An antibody Fv against a rhodanese-like domain

The Fv covered a mostly helical surface of a rhodanese-like domain-containing protein from Bacteroidota. This surface joins a segment near the N terminus, an arginine-rich stretch and a patch of leucines edged by polar residues. All structures and binding effects described here were inferred by computation, and none was observed in an experiment.

Target sequence: MDHCEIPRWQMIKSTLNNLSFDDFVKGCQSDSESVCLDVRTKEEYDGWHLPSAINLNYLSNTLADDLEKLSKNKTHYVYCRTSRRSLRICQLLKNMGFKKVFHLEDGVKDHIGG

Starting Fv: VH: EVQLVESGGGLVQPGGSLRLSCAASEFNAILFETSWVRQAPGKGLEWVSVIDDGKIKYYADSVKGRFTISRDNSKNTLYLQMNSLRAEDTGVYYCARPFFILGNYWGQGTLVTVSS VL: DIQMTQSPSSLSASVGDRVTITCQASQDIEGFLNWYQQKPGKAPKLLIFDDGYLRTGVPSRFSASGSGTDFTFTISSLQPEDIATYYCHQDDFYRETFGQGTRLEIK

A model of the two together, with the target as the first chain:
């Protein structure tokens, strides 16, 4: 199968540590040395976010600098609304040499409460 | 802030070769998906090549077999080796990180002119 | 490869007008379309990416919608500084493609 016939996001996802929502949330809450990254917009984050998540807006002009400030030795759990933004951030962190990076499969869109 | 600076353009005869370079200002900027995009005078944008994860390389059909994308992580530099150049390869060549929204990371471009 | 066809190729409009540019993909893409603005002599600037996300600093008069094969880019109230060429771009596949561009001018 020619790689140019496979969607890019599918190729990227196959290289990541993808977790279900329940496993993701459990991981975010289980270790003080883990970091839960919400890469959605500030407006999305302010409306609702996972407990203990910090917001690093994927759309920010300073995102690259902010990611450089993260400790590569900590475990990072990354999510967004539908997983498209978080997929790319996870790939970036992995290539930057981060020790453990987990991705929320399918994002939080079906779990956003009122 | 990441900056991308292209170099290596110039005037070359058909059948000749050029090597373009794209230097990134920050160490990790070029380590990821990075593309070459070209634009012939008065024409639209045309994707040329991408390198992903340092090993995965794709090329537009118009350049496949003639152009080679590569990356030197120790120099934080992306390269495009262009062989068997044709007049239709004339244009401004940009290196870009078009798949990131981490800023507007396109270089200023370098002009390649293929003319007898 | 996926071909991206933009309409129109060029467009003239007055300040304050609503401007619409369409982009059609030759096959279904999963709604991940980018829109670039390019002013003469400058590198392209990403305005809108993926599923209609505006980049930080891009005015809210710019928007985009669509899915599958049919996509629309809109400027709700044209301003003089919006004179540029606009490109749609797909990166759902590693072999990326741009539309042929739409040149926007002020009457």
């Amino acid at each position: 199968m020619d790689h140019c016939e496979i969607p890019r996001w599918q190729m990227i996802k196959s290289t990541l540590n993808n977790l279900s929502f329940d496993d993701f949330v459990k991981g975010c809450q289980s270790d003080s040395e883990s970091v839960c990254l919400d890469v959605r917009t500030k407006e999305e984050y302010d409306g609702w976010h996972l407990p203990s998540a910090i917001n690093l807006n994927y759309l920010s002009n300073t995102l690259a600098d902010d990611l450089e400030k993260l400790s590569k030795n900590k475990t990072h759990y990354v999510y967004c609304r539908t997983s498209r933004r978080s997929l790319r951030i996870c790939q970036l962190l992995k290539n930057m040499g981060f020790k453990k990076v987990f991705h929320l499969e399918d994002g939080v869109k079906d779990h956003i409460g009122g | 802030e990441v900056q991308l600076v292209e170099s290596g353009g110039g005037l070359v005869q058909p059948g000749g070769s050029l090597r373009l370079s794209c230097a990134a200002s920050e160490f990790n900027a070029i380590l990821f998906e990075t593309s070459w995009v070209r634009q012939a005078p008065g024409k639209g944008l045309e994707w040329v090549s991408v390198i992903d994860d340092g090993k995965i390389k794709y090329y537009a059909d118009s350049v496949k077999g003639r152009f080679t994308i590569s990356r030197d992580n120790s120099k934080n530099t992306l390269y495009l080796q262009m062989n068997s150049l044709r007049a239709e390869d004339t244009g401004v060549y940009y290196c870009a990180r078009p798949f990131f929204i981490l800023g507007n990371y396109w270089g200023q471009g370098t002009l390649v002119t293929v003319s007898s | 490869d996926i071909q991206m066809t933009q309409s129109p190729s060029s467009l003239s409009a007055s300040v304050g007008d609503r401007v619409t540019i369409t982009c059609q993909a030759s096959q279904d893409i999963e709604g991940f379309l980018n829109w670039y603005q390019q002013k003469p002599g400058k590198a392209p600037k990403l305005l809108i990416f993926d599923d209609g996300y505006l980049r930080t600093g891009v005015p809210s008069r710019f928007s985009a919608s669509g899915s599958g094969t049919d996509f629309t880019f809109t400027i709700s109230s044209l301003q003089p500084e919006d004179i540029a060429t606009y490109y749609c771009h797909q990166d759902d596949f590693y072999r990326e493609t741009f539309g042929q561009g739409t040149r926007l001018e002020i009457k």

Numbering is sequential along each chain. Binder residues carry the label VH or VL, and all others belong to the target. Each mutant was made from, and compared with, the best design so far, called the template.

The first mutant combined VL D91Y and VL D92F in CDR-L3, where the aspartates formed salt bridges with R88 and R84, respectively. The modelled interface improved, and this became the template. VL F92 lay against P7 and W9 and kept a backbone hydrogen bond to R8, which VL Y91 only grazed. Aromatic packing probably outweighed the lost bridges, though neither edit was tested alone.

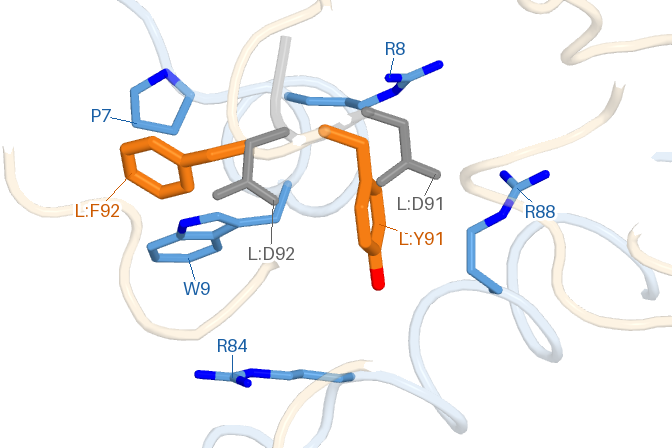
VL D91Y and VL D92F are shown with old side chains in gray, new ones in orange, and target P7, R8, W9, R84 and R88 in blue. In every panel, a dashed line is a polar contact in that particular model; the description keeps to bonds found in a majority of the models.

VH F32V shrank a CDR-H1 side chain that rested on N95. It was predicted to be tolerated but, like any mutant offering no gain, was not carried forward. Valine merely brushed L92, suggesting that the ring's contact with N95 mattered little.

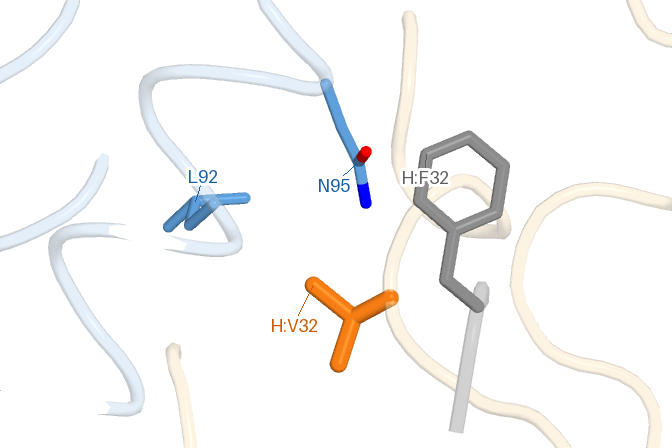
VH F32V is shown with L92 and N95.

Next came VH F32N with VL E30D, VL Y53N and VL Y94T. The old residues met, in order, N95, R84 through the backbone, R85 faintly, and R8 with M11. The modelled interface deteriorated, and the template stood. VL D30 added a salt bridge to R84 and VL T94 a backbone bond to I6, but neither asparagine held a contact. Removing several aromatic rings at once may have cost more than these bonds returned.

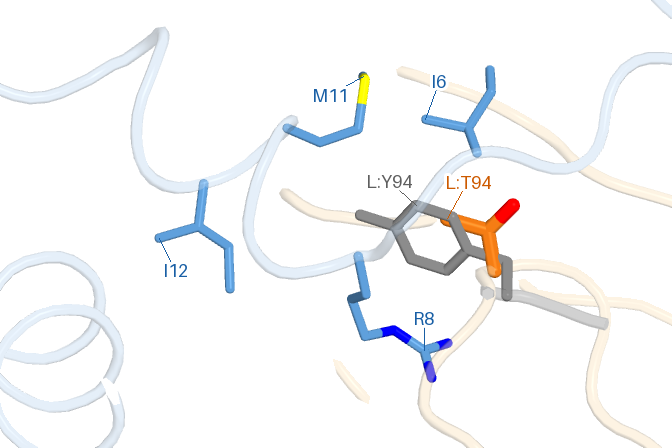
VL Y94T is shown with I6, R8, M11 and I12.

Another mutant carried VH I56L, VH Y58R, VH F100L and VL D51Y. VH I56 had skimmed M11 and VH F100 target Y58, VH Y58 had no steady partner, and VL D51 paired with R84. The set was predicted to be neutral and was left behind. VH L56 settled against M11 and VH L100 still grazed target Y58, while the other new residues engaged nothing. Added packing may have offset the lost salt bridge.

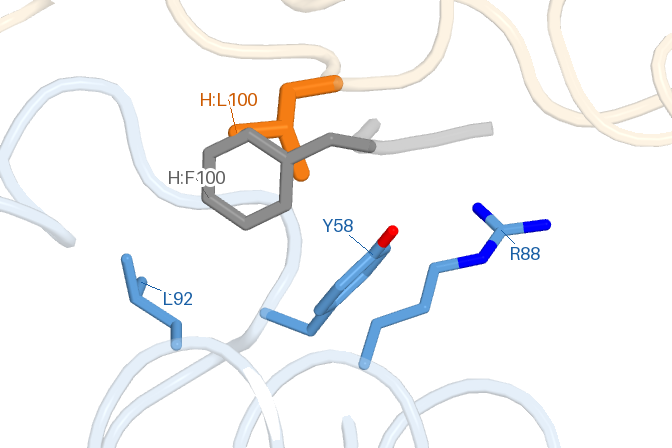
VH F100L is shown with target Y58, R88 and L92.

VH L102K and VL Y53F altered a CDR-H3 leucine nestled among L63, A64 and L92, and the tyrosine near R85. Together they were predicted to be damaging. The Fv shifted, the lysine only just reached N61, and the phenylalanine had no partner. A charge probably suited the nonpolar patch poorly, although loss of the tyrosine hydroxyl may have contributed.

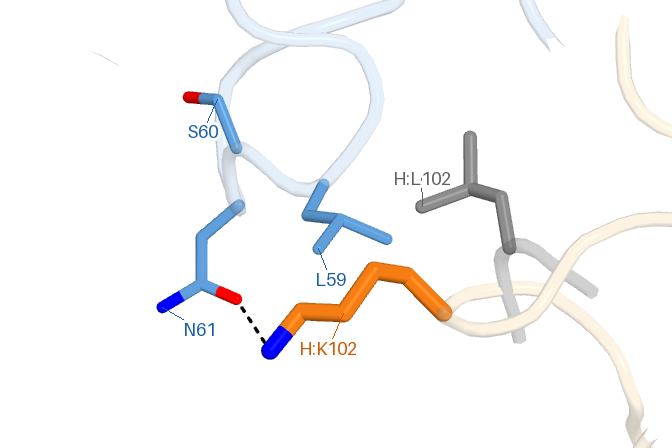
VH L102K is shown with L59, S60 and N61, the old binder laid onto the new pose.

VH D52E was then combined with VL Y53K, VL L54G and VL Y94N. VH D52 had lightly met Q91, VL Y53 had grazed R85, VL L54 had no partner, and VL Y94 lay on R8 and M11. The modelled interface deteriorated. In a shifted pose, VH E52 leaned on I12, VL K53 brushed R84, and VL N94 bonded to the I6 backbone. Lysine beside arginines was one plausible liability, and the longer VH acid another.

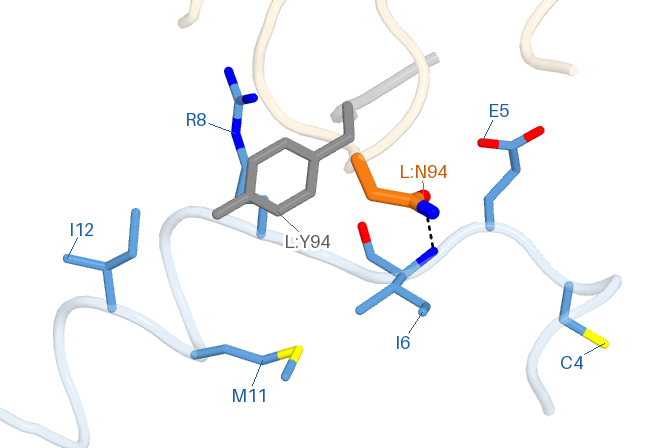
VL Y94N is shown with E5, I6, R8, M11 and I12.

VL G31D and VL E96G replaced a glycine at the edge of R84 and a glutamate paired with R8. The modelled interface held level, so the template stayed. VL D31 made a salt bridge and a backbone bond to R84, perhaps compensating for the bridge lost at R8.

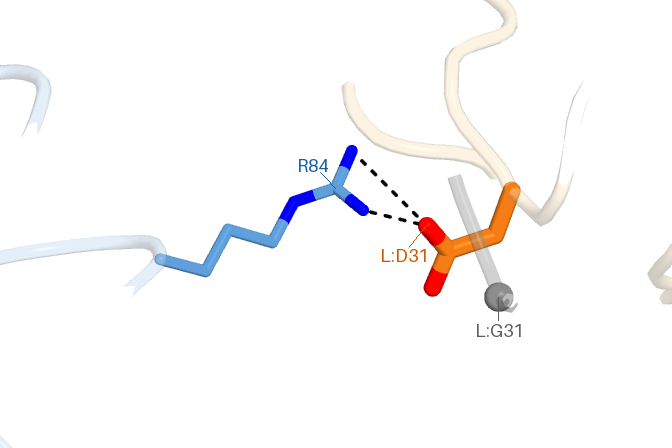
VL G31D is shown with R84.

VH K55E reversed the charge of a CDR-H2 residue with no lasting target contact. The edit was predicted to be advantageous and entered the template. Glutamate found no partner either, so contacts did not explain the gain. Longer-range attraction to the target's arginines was one possibility.

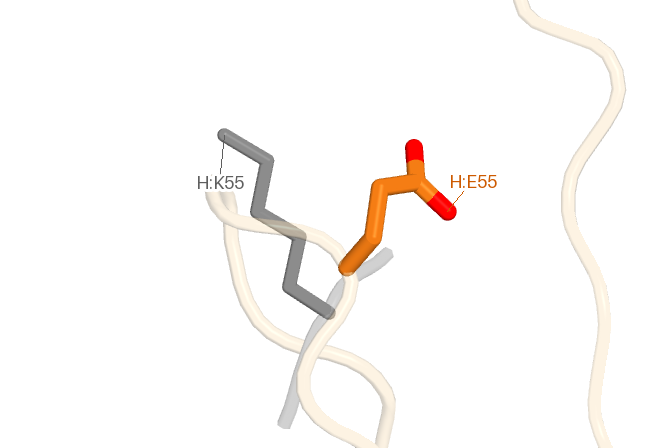
VH K55E is shown with no target residue close enough to draw.

VH A29S accompanied VL F93Y, VL Y94E and VL R95T. The alanine had been unengaged, while the VL residues lay against E5 to P7, R8 and M11, and E5, respectively. The modelled interface improved, and all four edits were kept. VH S29 hydrogen-bonded to E68, VL T95 to E5, and VL E94 to I6 through the backbones, while VL Y93 preserved the ring's packing. The Fv also moved, bringing VH I30 onto A64, L67 and E68. The gain may have reflected this whole rearrangement.

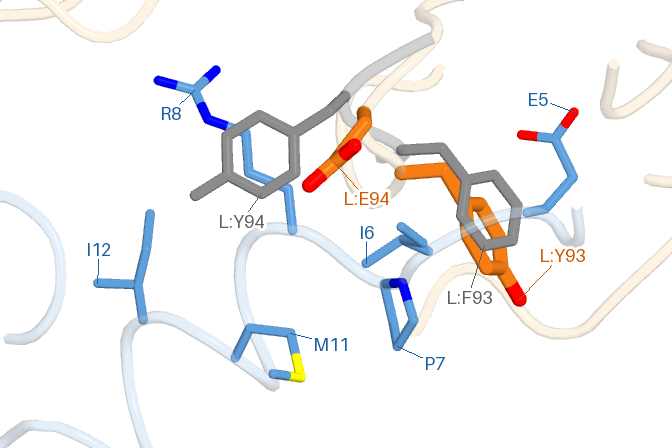
VL F93Y and VL Y94E are shown with E5, I6, P7, R8 and M11.

The next mutant joined VH D53S, VH G103D, VL F32L and VL F49S. VH D53 had contacted L92 and N95, and VH G103 nothing steadily. VL F32 had covered W9, R84 and L87, and VL F49 both L59 and R85. Predicted to be tolerated, the set was not adopted. VH S53 met Q91, L92 and N95, whereas both smaller VL residues kept only slight contact. A shift in pose, with a salt bridge from VL E30 to R84 and new contacts to L59, may have compensated.

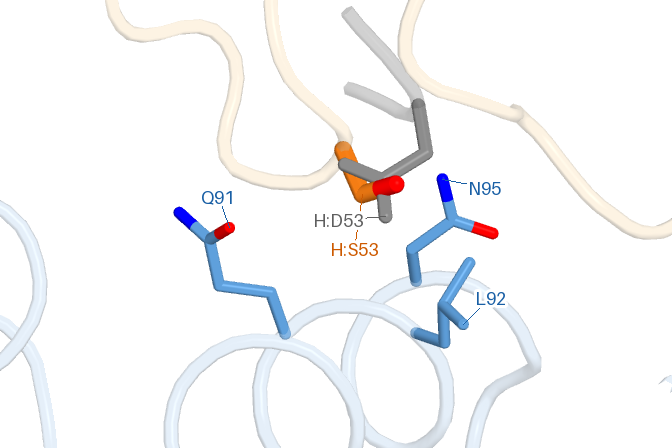
VH D53S is shown with Q91, L92 and N95.

VH L31I changed a CDR-H1 leucine with no consistent partner. The modelled interface was essentially unchanged, and the template remained. Isoleucine just reached L92, as might be expected of a conservative exchange at the periphery.

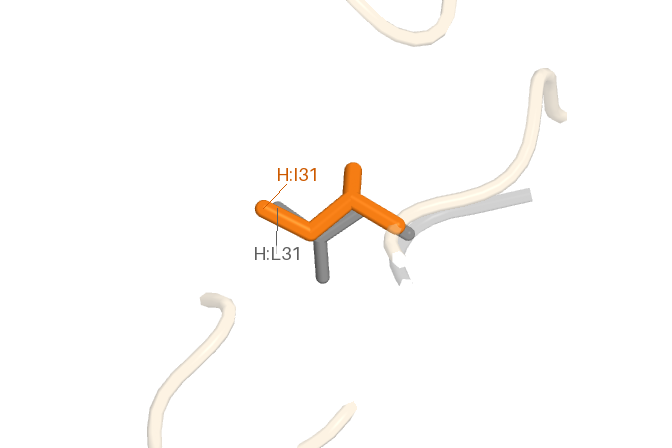
VH L31I is shown with no target residue near enough to draw.

VH Y58M replaced a tyrosine that by now lay against R8. The edit was predicted to be damaging. Methionine still touched R8, so the difference may have lain in the kind of contact: a flexible thioether cannot offer arginine the cation–π interaction that a ring can.

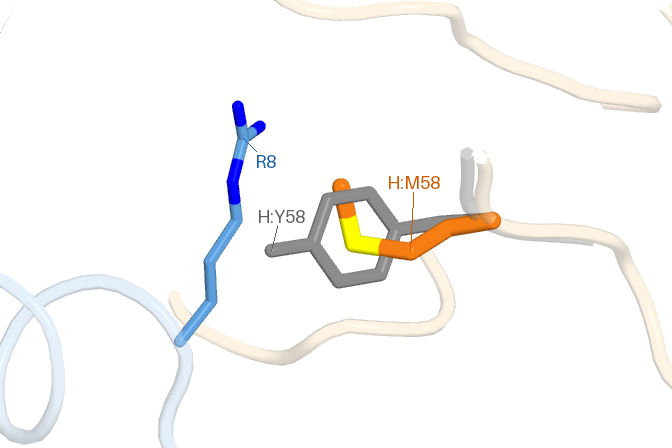
VH Y58M is shown with R8.

VH D52E, this time alone, lengthened an aspartate now hydrogen-bonded to Q91. The modelled interface deteriorated sharply. Glutamate paired with R8 instead, while VH S29 lost its side-chain bond to E68 and VH I30 left A64 and L67. The new salt bridge apparently came at the expense of the fit of CDR-H1.

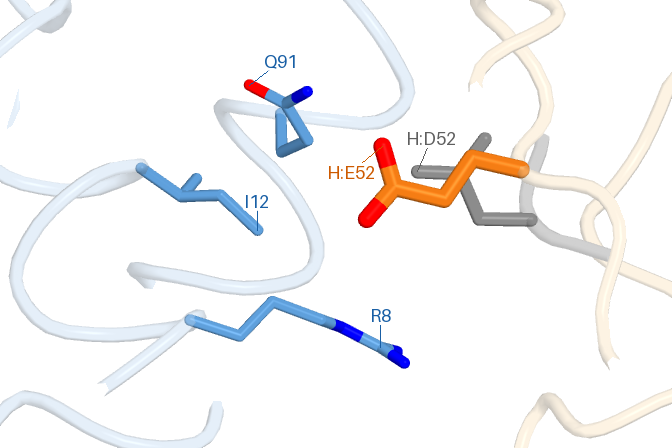
VH D52E is shown with R8, I12 and Q91.

VH F100L and VH I101D were tried with VL D51S and VL Y91I. VH F100 had rested on target Y58 and R88, VH I101 was free, VL D51 engaged R81, T82 and R84, and VL Y91 lay on W9. This combination was predicted to be damaging. VH L100 met target Y58 and L63, VH D101 grazed S60, VL S51 held nothing, and VL I91 kept only a backbone bond to W9. The lost salt bridges and ring packing were plausible causes, although an earlier template, in which VL D51 was less engaged, had tolerated its replacement.

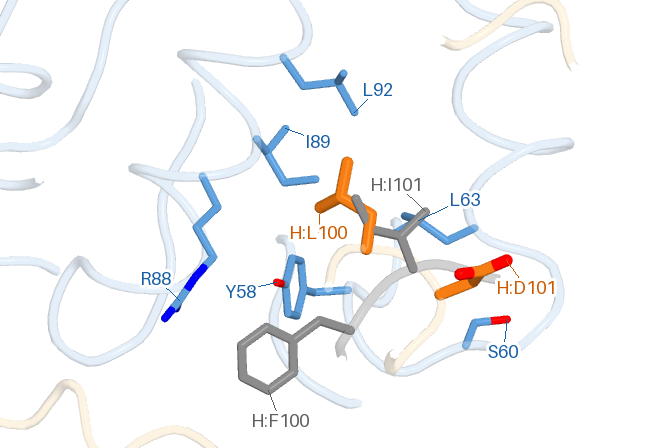
VH F100L and VH I101D are shown with target Y58, S60, L63 and R88, the old binder laid onto the new pose.

VH D53R reversed the charge of an aspartate that touched L92 and hydrogen-bonded to N95. The predicted damage was large. Arginine stayed against both residues but lost the hydrogen bond. Since serine had been tolerated here alongside other edits, bulk or positive charge was a likelier cause than the missing carboxylate alone.

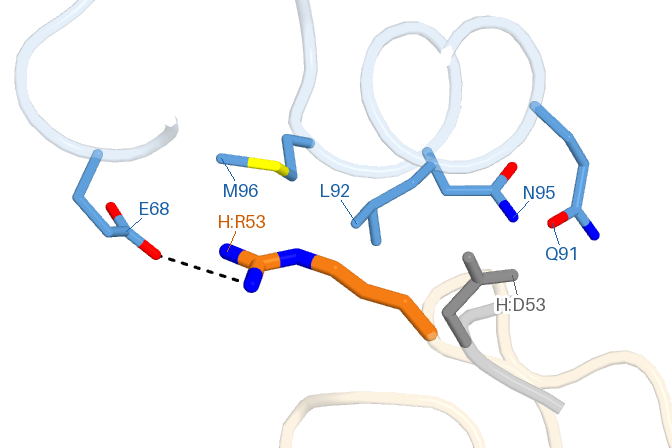
VH D53R is shown with E68, Q91, L92, N95 and M96.

The best design carried VH A29S and VH K55E together with VL D91Y, VL D92F, VL F93Y, VL Y94E and VL R95T. Its interface was modelled with confidence and was predicted to be far better than that of the starting Fv.

Final Fv: VH: EVQLVESGGGLVQPGGSLRLSCAASEFNSILFETSWVRQAPGKGLEWVSVIDDGEIKYYADSVKGRFTISRDNSKNTLYLQMNSLRAEDTGVYYCARPFFILGNYWGQGTLVTVSS VL: DIQMTQSPSSLSASVGDRVTITCQASQDIEGFLNWYQQKPGKAPKLLIFDDGYLRTGVPSRFSASGSGTDFTFTISSLQPEDIATYYCHQYFYETETFGQGTRLEIK

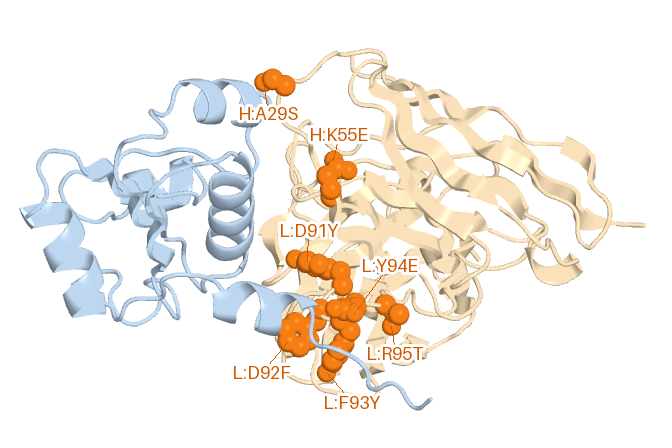
The final complex is shown with the target in pale blue, the binder in pale orange, and side chains that differ from the start as orange spheres.

Overall, the predictions favored aromatic side chains at VL 91 to 93, spread over target E5 to Q10, followed by polar residues at VL 94 and 95 that bonded to I6 and E5. Around R8 they favored a ring at VH 58, with salt bridges from VH E33 and VL E96, though the latter could be traded for one elsewhere. The preferred model met R81, R84 and R85 with VL D51 and VL Y53, and placed nonpolar VH I30 on the leucine patch beside a serine bonded to E68. In CDR-H2, the predictions preferred short polar side chains at VH 52 and 53, and glutamate over lysine at VH 55. They argued most clearly against glutamate at VH 52 and arginine at VH 53. Lysine at VH 102 and replacements of VL Y53 also looked unfavorable, but were tested only alongside other edits.